The target is thymidylate kinase from Myxococcia.

Target sequence: MTALLIVLEGIDGSGTTTQAARLVSRLQSLGRLAHGTREPSTGPVGALLRELLMGRHAMADDRPVGGDTMALLFAADRKDHLQREIEPRLAEGCDVVSDRYVWSSWAYQAQEADLPWVKALGRNLRAPDLTLLIDLPIEEAARRRALAGRPEERYDADATLARVARQYQRLAADDPNARVVDGSPSIDEVTARIWSEVDRLLASRSPSQEAP

Starting binder: MKQITEEQFKELAEIAREYAEEEGYNYPSLLNFVADDLADIELDEDDNQVTGPYGAEDSLWPEAAAIVKLYIERRK

Backbone model:
Amino acid sequence: MTALLIVLEGIDGSGTTTQAARLVSRLQSLGRLAHGTREPSTGPVGALLRELLMGRHAMADDRPVGGDTMALLFAADRKDHLQREIEPRLAEGCDVVSDRYVWSSWAYQAQEADLPWVKALGRNLRAPDLTLLIDLPIEEAARRRALAGRPEERYDADATLARVARQYQRLAADDPNARVVDGSPSIDEVTARIWSEVDRLLASRSPSQEAP
Amino acid sequence: MKQITEEQFKELAEIAREYAEEEGYNYPSLLNFVADDLADIELDEDDNQVTGPYGAEDSLWPEAAAIVKLYIERRK
């Protein structure tokens, strides 16, 4: 039984963390070894990225770290994450469900860096067996993230998320191992739709469908 | 264990604001980063123990875990 790399992608607020956790639990309930992870990773490059994303280490005059620098750091973290965490788990026969992977760089970092260059940084990465794009309108994603009743007034951020969402759609259209899942229904319905795709993947890899 | 309510999330977000000020984070950036973790925690019936997004307490971002710890401590 070959271990699977399954990736969830989507704009901020689309539910990738929630659905990744539910998918790991569902795989485990079937008796499979399954490990949940995410990017930025818990490795040393991921730790630096988390600090940068949360506003530490600003440049002079409080300018954020540049887009090329962020693209390089995300690419480095992804390669370290593969070597340190993902590949060892897959080698042990453990499925890995990653909350974000290389499409996050091609969708987010490509807003501040040249897309062909960002893609080149990701050459020779382990290809997922399945990438699930949770597709959610940016307004609904913002509403879900504004549960505290204090949505932020950041017009540039909304325009950026719209461009990111369009890029995710393009990536999904071009990848035969990708599926788009409507994220608008209830959490439970989205979970069921995700499971339908994963169950189809599992059936396609069943030993009973292989002839000696 | 139970998924947290919208009101509980608002309390966590307010603690996140205080945490960001104490630790030198930009609050909107911190909240945007940890929001999915905070929204996905589960608490026991007494709101005293937490399970993170992957079914284990240690699955939270360290920053989210710190915020949740403060939330639990304030209830005692």

All structures and binding outcomes here are computed predictions; none has been measured.

## Round 1

Problem: Binder Gly24 grazes target Arg56, Leu31 has no steady partner, and Asp36 brushes target Gly13 and Thr17. Is Gly24→Asp + Leu31→Tyr + Asp36→Trp predicted to bind more tightly or more loosely than the starting design?

Solution: Far more loosely, with no reliable pose. The larger side chains may crowd the interface.

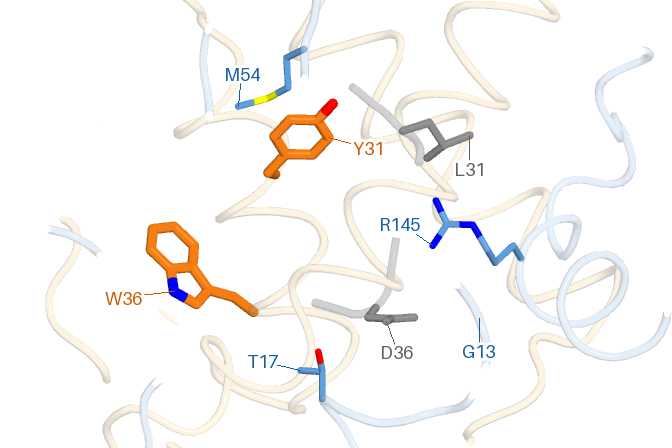
Leu31→Tyr + Asp36→Trp, overlaid on the earlier pose, with old side chains gray, new ones orange, and target Gly13, Thr17, Met54 and Arg145 blue. The close-ups each come from a single predicted structure, whose polar contacts are dashed; the description keeps to bonds found in a majority of the models.

## Round 2

Problem: Binder Phe9 touches target Leu147 and Ala148, Lys10 touches Ala148, and Phe33, in helix 2, lies against Pro40, Arg50, Leu53 and Met54. Does Phe9→Ala + Lys10→Thr + Phe33→Asp still hold on as well in the model?

Solution: No, far less well, and its placement is uncertain. Putting charge on Phe33's largely nonpolar patch is a plausible cause, though not isolated.

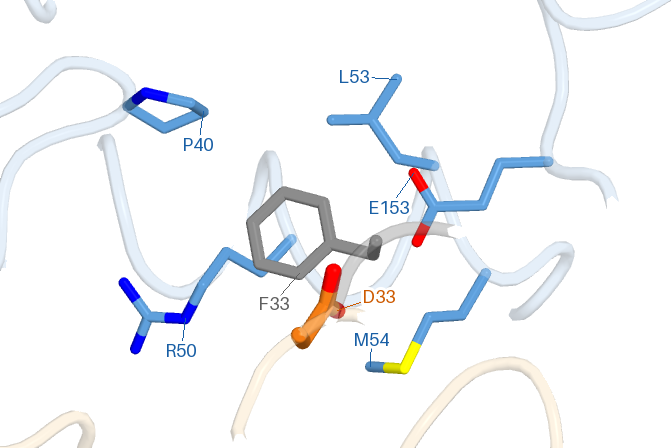
Phe33→Asp with target Pro40, Arg50, Leu53 and Met54.

## Round 3

Problem: Binder loop residue Trp61 rests against target Arg38, Pro40 and Arg50. Does Trp61→Gln compromise predicted binding?

Solution: Yes. Glutamine retains only Arg38, probably because it lacks a broad ring to span the proline and arginines.

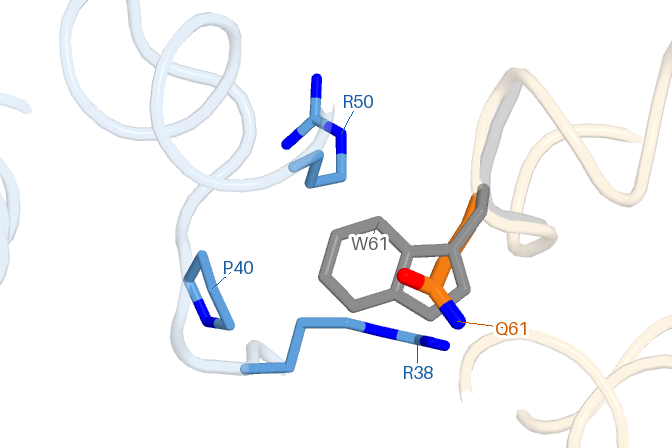
Trp61→Gln with target Arg38, Pro40 and Arg50.

## Round 4

Problem: Binder Phe9 contacts target Leu147 and Ala148, Tyr25 contacts Met54 and Arg56, and Asn32 has no steady partner. Does Phe9→Arg + Tyr25→Leu + Asn32→Glu leave predicted binding unchanged?

Solution: No, it goes down, and no dependable pose emerges. Losing aromatic packing may contribute.

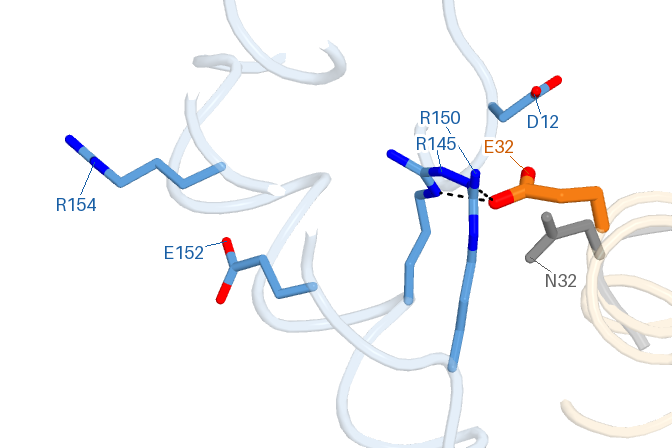
Asn32→Glu with target Arg145, Arg150 and Arg154.

## Round 5

Problem: In helix 1, binder Glu23 makes a backbone hydrogen bond to target Arg56. Should we expect Glu23→Lys to bind more tightly or more loosely?

Solution: Neither; predicted binding is about the same, and the mutation is not kept. Lysine only skims Arg56, suggesting that the bond contributes little here.

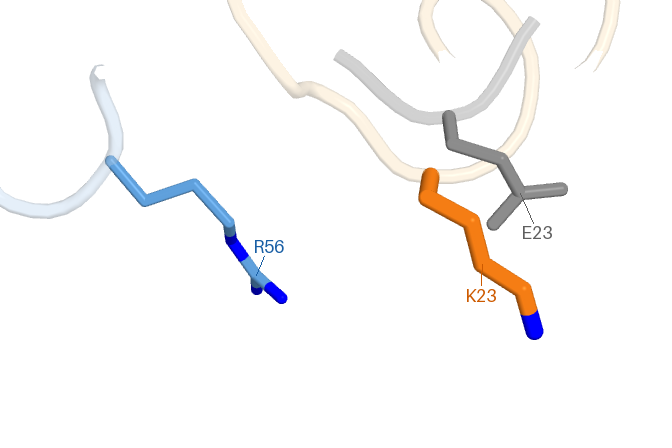
Glu23→Lys with target Arg56.

## Round 6

Problem: Binder Leu30 and Glu63 touch target Met54, Glu63 also forms a salt bridge with Arg50, and Asn32 lacks a steady contact. Is Leu30→Ile + Asn32→Gln + Glu63→Asp predicted to hold on as well?

Solution: No, far less well, without a credible pose. Even conservative swaps alter shape and reach: aspartate might fall short of Arg50.

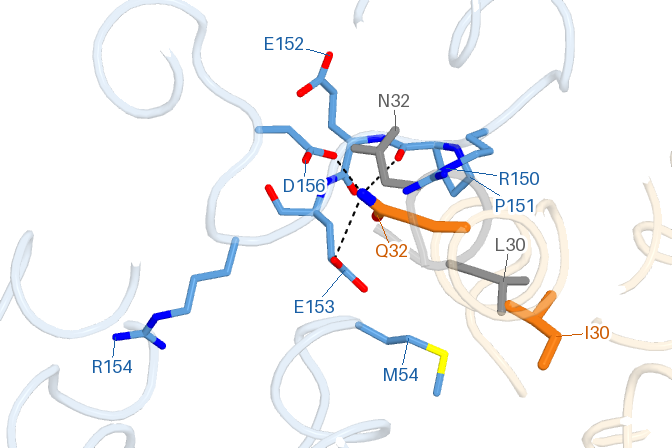
Leu30→Ile + Asn32→Gln with target Met54, Arg150 and Pro151.

## Round 7

Problem: Binder loop residue Tyr54 sits against target Ala20, Ala21 and Gly36. Does Tyr54→Phe compromise predicted binding?

Solution: No, it is an improvement and is carried forward. Phenylalanine keeps those contacts and adds target Thr37. This mostly nonpolar surface probably suits a ring with no hydroxyl to bury.

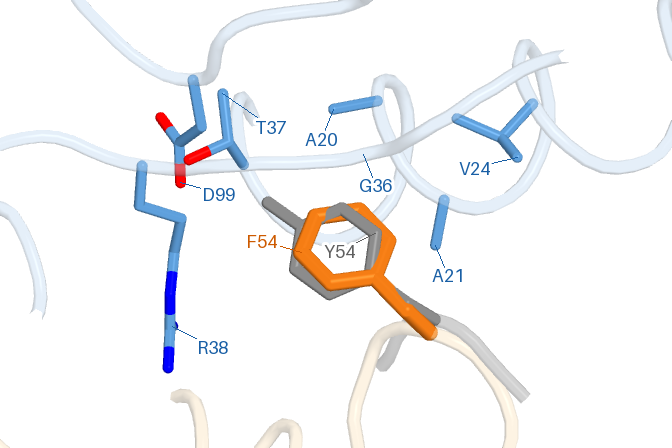
Tyr54→Phe with target Ala20, Ala21, Gly36 and Thr37.

## Round 8

Problem: Binder Ser29, in helix 2, touches target Met54. Does Ser29→Tyr leave predicted binding unchanged from the best design so far?

Solution: Yes, essentially, so serine stays. Tyrosine also reaches target Gly55, but the extra contact apparently adds little.

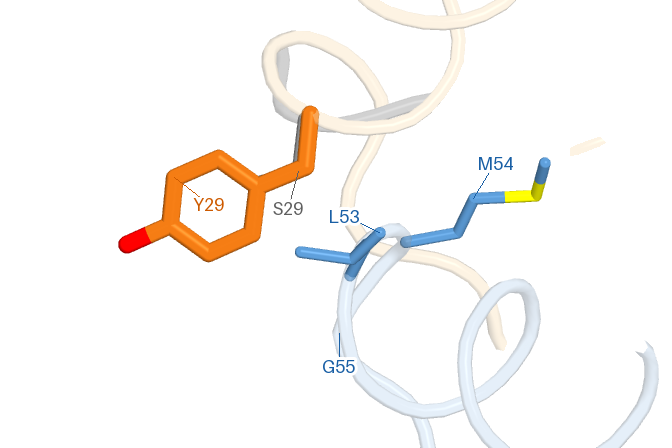
Ser29→Tyr with target Leu53, Met54 and Gly55.

## Round 9

Problem: Binder Trp61 covers target Arg38, Pro40 and Arg50. With Phe54 in place, is Trp61→Gln predicted to bind more tightly or more loosely?

Solution: More loosely. Glutamine again keeps only Arg38. Binder Glu23 gains a salt bridge with target Arg56, and Asp40 packs against target Thr18, but these seemingly cannot replace the ring.

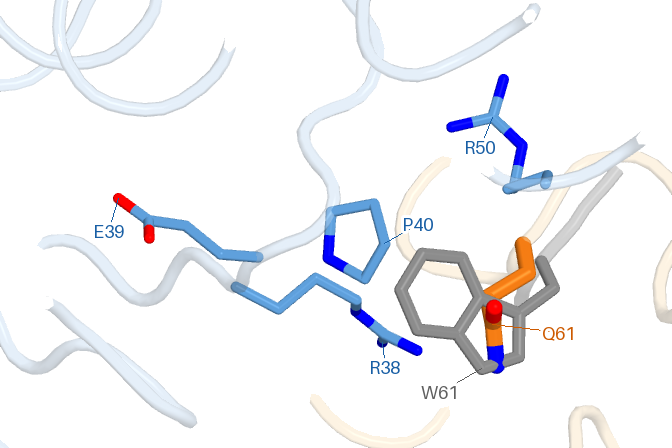
Trp61→Gln with target Arg38, Pro40 and Arg50.

## Round 10

Problem: Along helix 2, binder Val34 grazes target Met54, Asp37 forms a salt bridge with Arg38, and Asp40 hydrogen-bonds to Thr18. Does Val34→Leu + Asp37→Glu + Asp40→Asn still hold on as well in the model?

Solution: Yes, and even better; all three are carried forward. Leu34 settles against Met54, Glu37 keeps the bridge, and Asn40 keeps its bond while packing against target Thr17 and Thr18.

Elsewhere, binder Glu23 and Asp58 gain salt bridges with target Arg56 and Arg38 respectively, and Trp61 hydrogen-bonds to the target's Pro40 backbone, while binder Pro62 leaves Arg50. Longer reach and closer packing may explain the gain, but no single mutation can be credited.

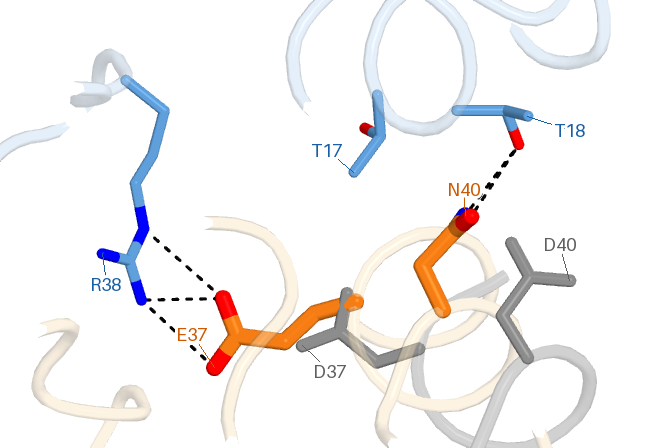
Asp37→Glu + Asp40→Asn with target Thr17, Thr18 and Arg38.

## Round 11

Problem: Binder Ser29 still touches target Met54. Does Ser29→Tyr compromise predicted binding relative to the best design so far?

Solution: Yes. Tyrosine keeps Met54 and reaches target Arg154, while binder Trp61 loses its packing against target Pro40. Given round 8, tolerance for this ring seems to depend on the surrounding interface.

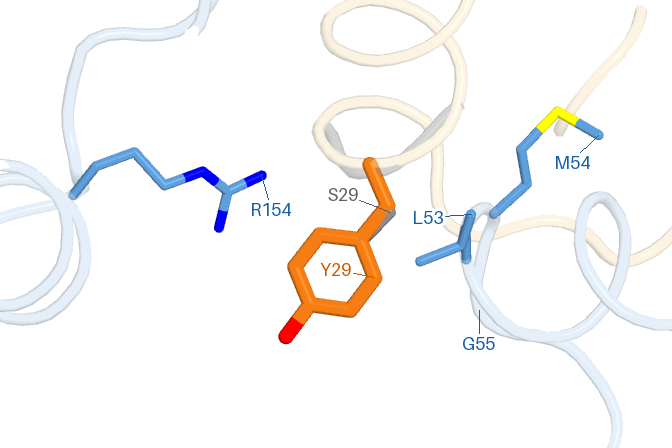
Ser29→Tyr with target Met54 and Arg154.

## Round 12

Problem: Binder Phe9 now only brushes target Ala148, Pro28 touches Pro151, and Phe54 contacts Ala20, Ala21, Gly36, Thr37 and Arg38. Does Phe9→Val + Pro28→Tyr + Phe54→His leave predicted binding unchanged?

Solution: No, it drops sharply, leaving no trustworthy pose. Polar histidine may suit Phe54's patch poorly, but the other mutations could be responsible.

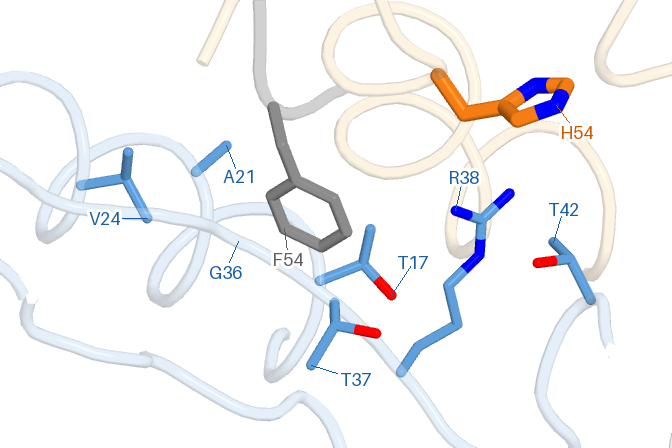
Phe54→His, overlaid on the earlier pose, with target Ala21, Gly36, Thr37 and Arg38.

## Round 13

Problem: Binder Lys10 now lacks a steady partner, Pro28 meets target Pro151, and Glu57 skims Arg89. Is Lys10→Glu + Pro28→Tyr + Glu57→Asn expected to bind more tightly or more loosely?

Solution: Far more loosely. Tyr28 retains Pro151, Glu10 and Asn57 make no lasting contact, and binder Trp61 loses its packing against target Pro40. These modest shifts do not explain so large a fall.

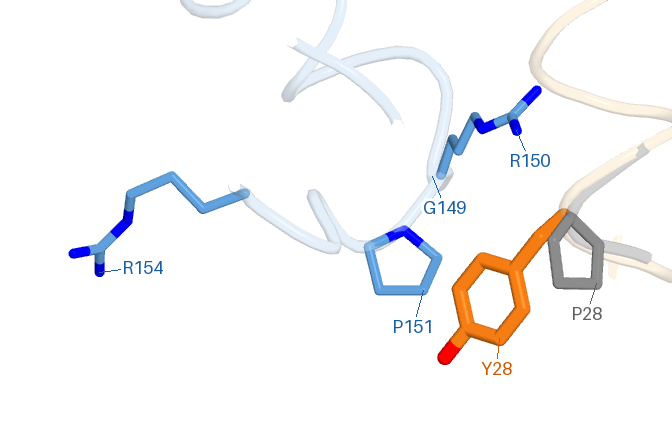
Pro28→Tyr with target Arg150 and Pro151.

## Round 14

Problem: Binder Gly24 grazes target Arg56, Ser29 touches Met54, and Glu37 forms a salt bridge with Arg38. Is Gly24→Tyr + Ser29→Leu + Glu37→Gln predicted to hold on as well?

Solution: No, far less well, and the model cannot place it reliably. Neutral glutamine cannot form the bridge, and replacing glycine may strain the loop; either could matter.

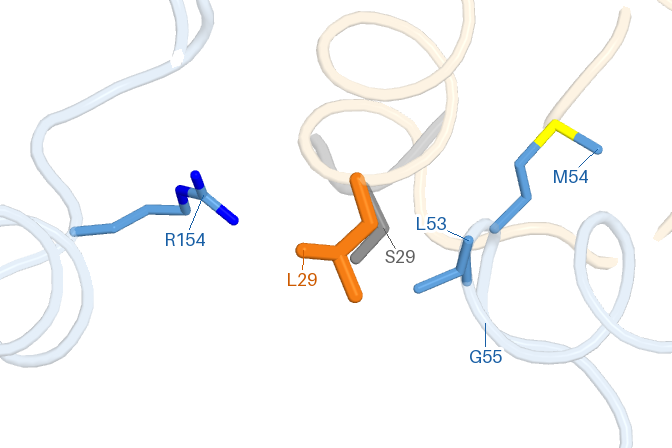
Ser29→Leu, overlaid on the earlier pose, with target Leu53, Met54 and Gly55.

## Round 15

Problem: Binder Ala39, in helix 2, has no steady target contact. Does Ala39→Glu compromise predicted binding?

Solution: Yes, severely. Glutamate gains a salt bridge with target Arg150, but binder Glu23 and Asp58 lose theirs, and Asn40 leaves target Thr17. The new pairing may pull the binder out of position.

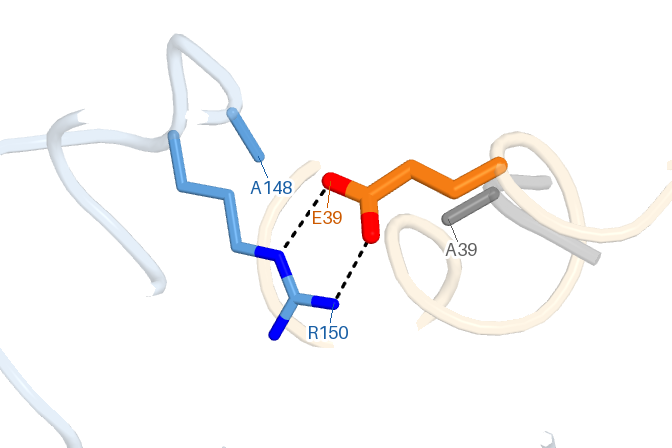
Ala39→Glu with target Ala148 and Arg150.

## Round 16

Problem: Binder Ala13 has no steady partner, Tyr25 lies against target Met54 and Arg56 and hydrogen-bonds to the latter, and Tyr27 touches Pro151. Does Ala13→Met + Tyr25→Leu + Tyr27→Trp leave predicted binding unchanged?

Solution: No, it falls steeply. Met13 reaches target Ala148 and Trp27 keeps Pro151, while Leu25 retains the packing without the hydrogen bond. Binder Glu23 loses its bonds to Arg56, and Ser29 leaves Met54. Disruption around Arg56 may contribute.

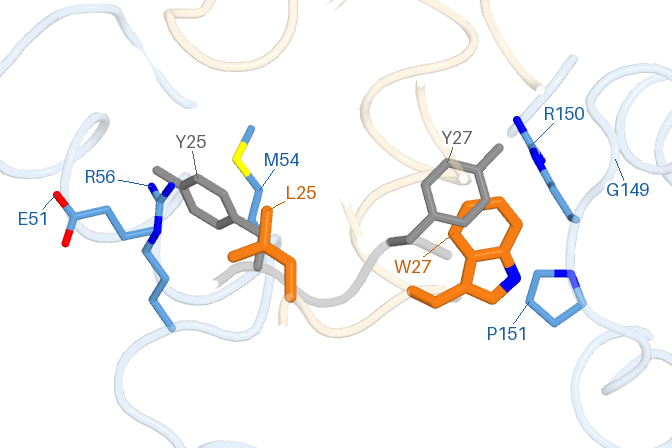
Tyr25→Leu + Tyr27→Trp with target Met54, Arg56 and Pro151.

## Round 17

Problem: Binder loop residue Ala56 makes no lasting target contact. Is Ala56→Gln predicted to bind more tightly or more loosely?

Solution: More loosely. Glutamine hydrogen-bonds to the target's Gly36 backbone, but binder Asp58 loses its bridge to Arg38 and Trp61 its packing against Pro40. The loop probably shifts to accommodate the new bond.

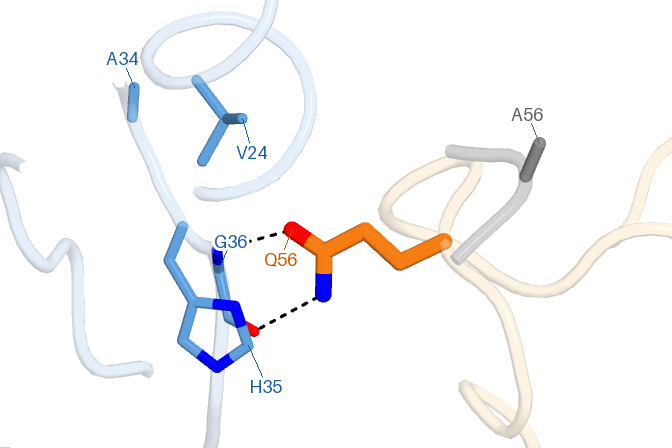
Ala56→Gln with target His35 and Gly36.

## Round 18

Problem: Binder Trp61 spans target Arg38, Pro40 and Arg50, and now hydrogen-bonds to Pro40's backbone. Does Trp61→Gln still hold on as well in the model?

Solution: No, less well. Only Arg50 remains in contact, again suggesting that this site needs tryptophan's breadth.

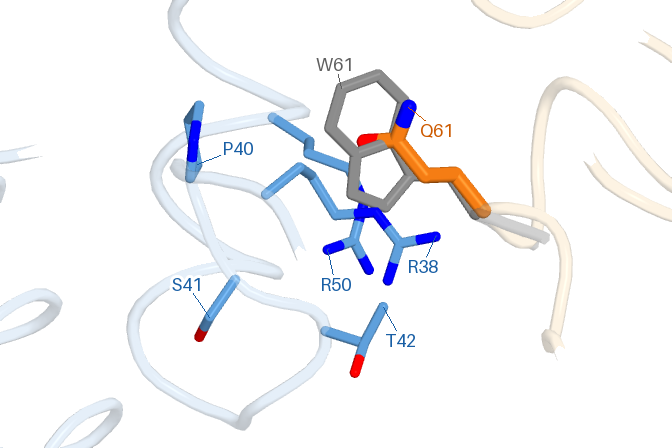
Trp61→Gln with target Arg38, Pro40 and Arg50.

## What the predictions favor

The best design carries Val34→Leu + Asp37→Glu + Asp40→Asn + Tyr54→Phe. It is predicted to bind far better than the starting design, with a confidently modelled interface.

Final binder: MKQITEEQFKELAEIAREYAEEEGYNYPSLLNFLADELANIELDEDDNQVTGPFGAEDSLWPEAAAIVKLYIERRK

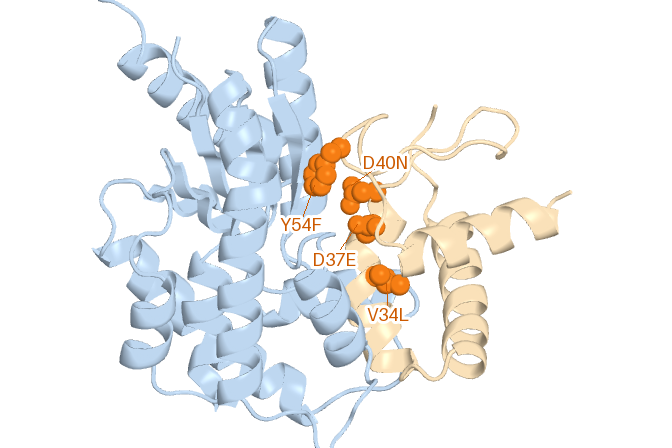
The final complex, with the target pale blue, the binder pale orange and mutated side chains as orange spheres.

The predictions favor aromatic rings at binder positions 54 and 61: phenylalanine over tyrosine beside target Ala20, Ala21 and Gly36, and tryptophan over glutamine across Arg38, Pro40 and Arg50. Single mutations support both preferences.

Less directly, they favor nonpolar binder residues Leu30, Phe33 and Leu34 around target Met54. Acidic side chains suit the target's arginines, with binder Glu37 and Asp58 at Arg38 and Glu63 at Arg50. Binder Tyr25 offers Arg56 a ring and a hydrogen bond, while neutral, polar Asn40 fits target Thr17 and Thr18.

The predictions argue for keeping binder positions 29, 39 and 56 small, and against adding contacts that displace existing ones: a new salt bridge or hydrogen bond can accompany weaker modelled binding.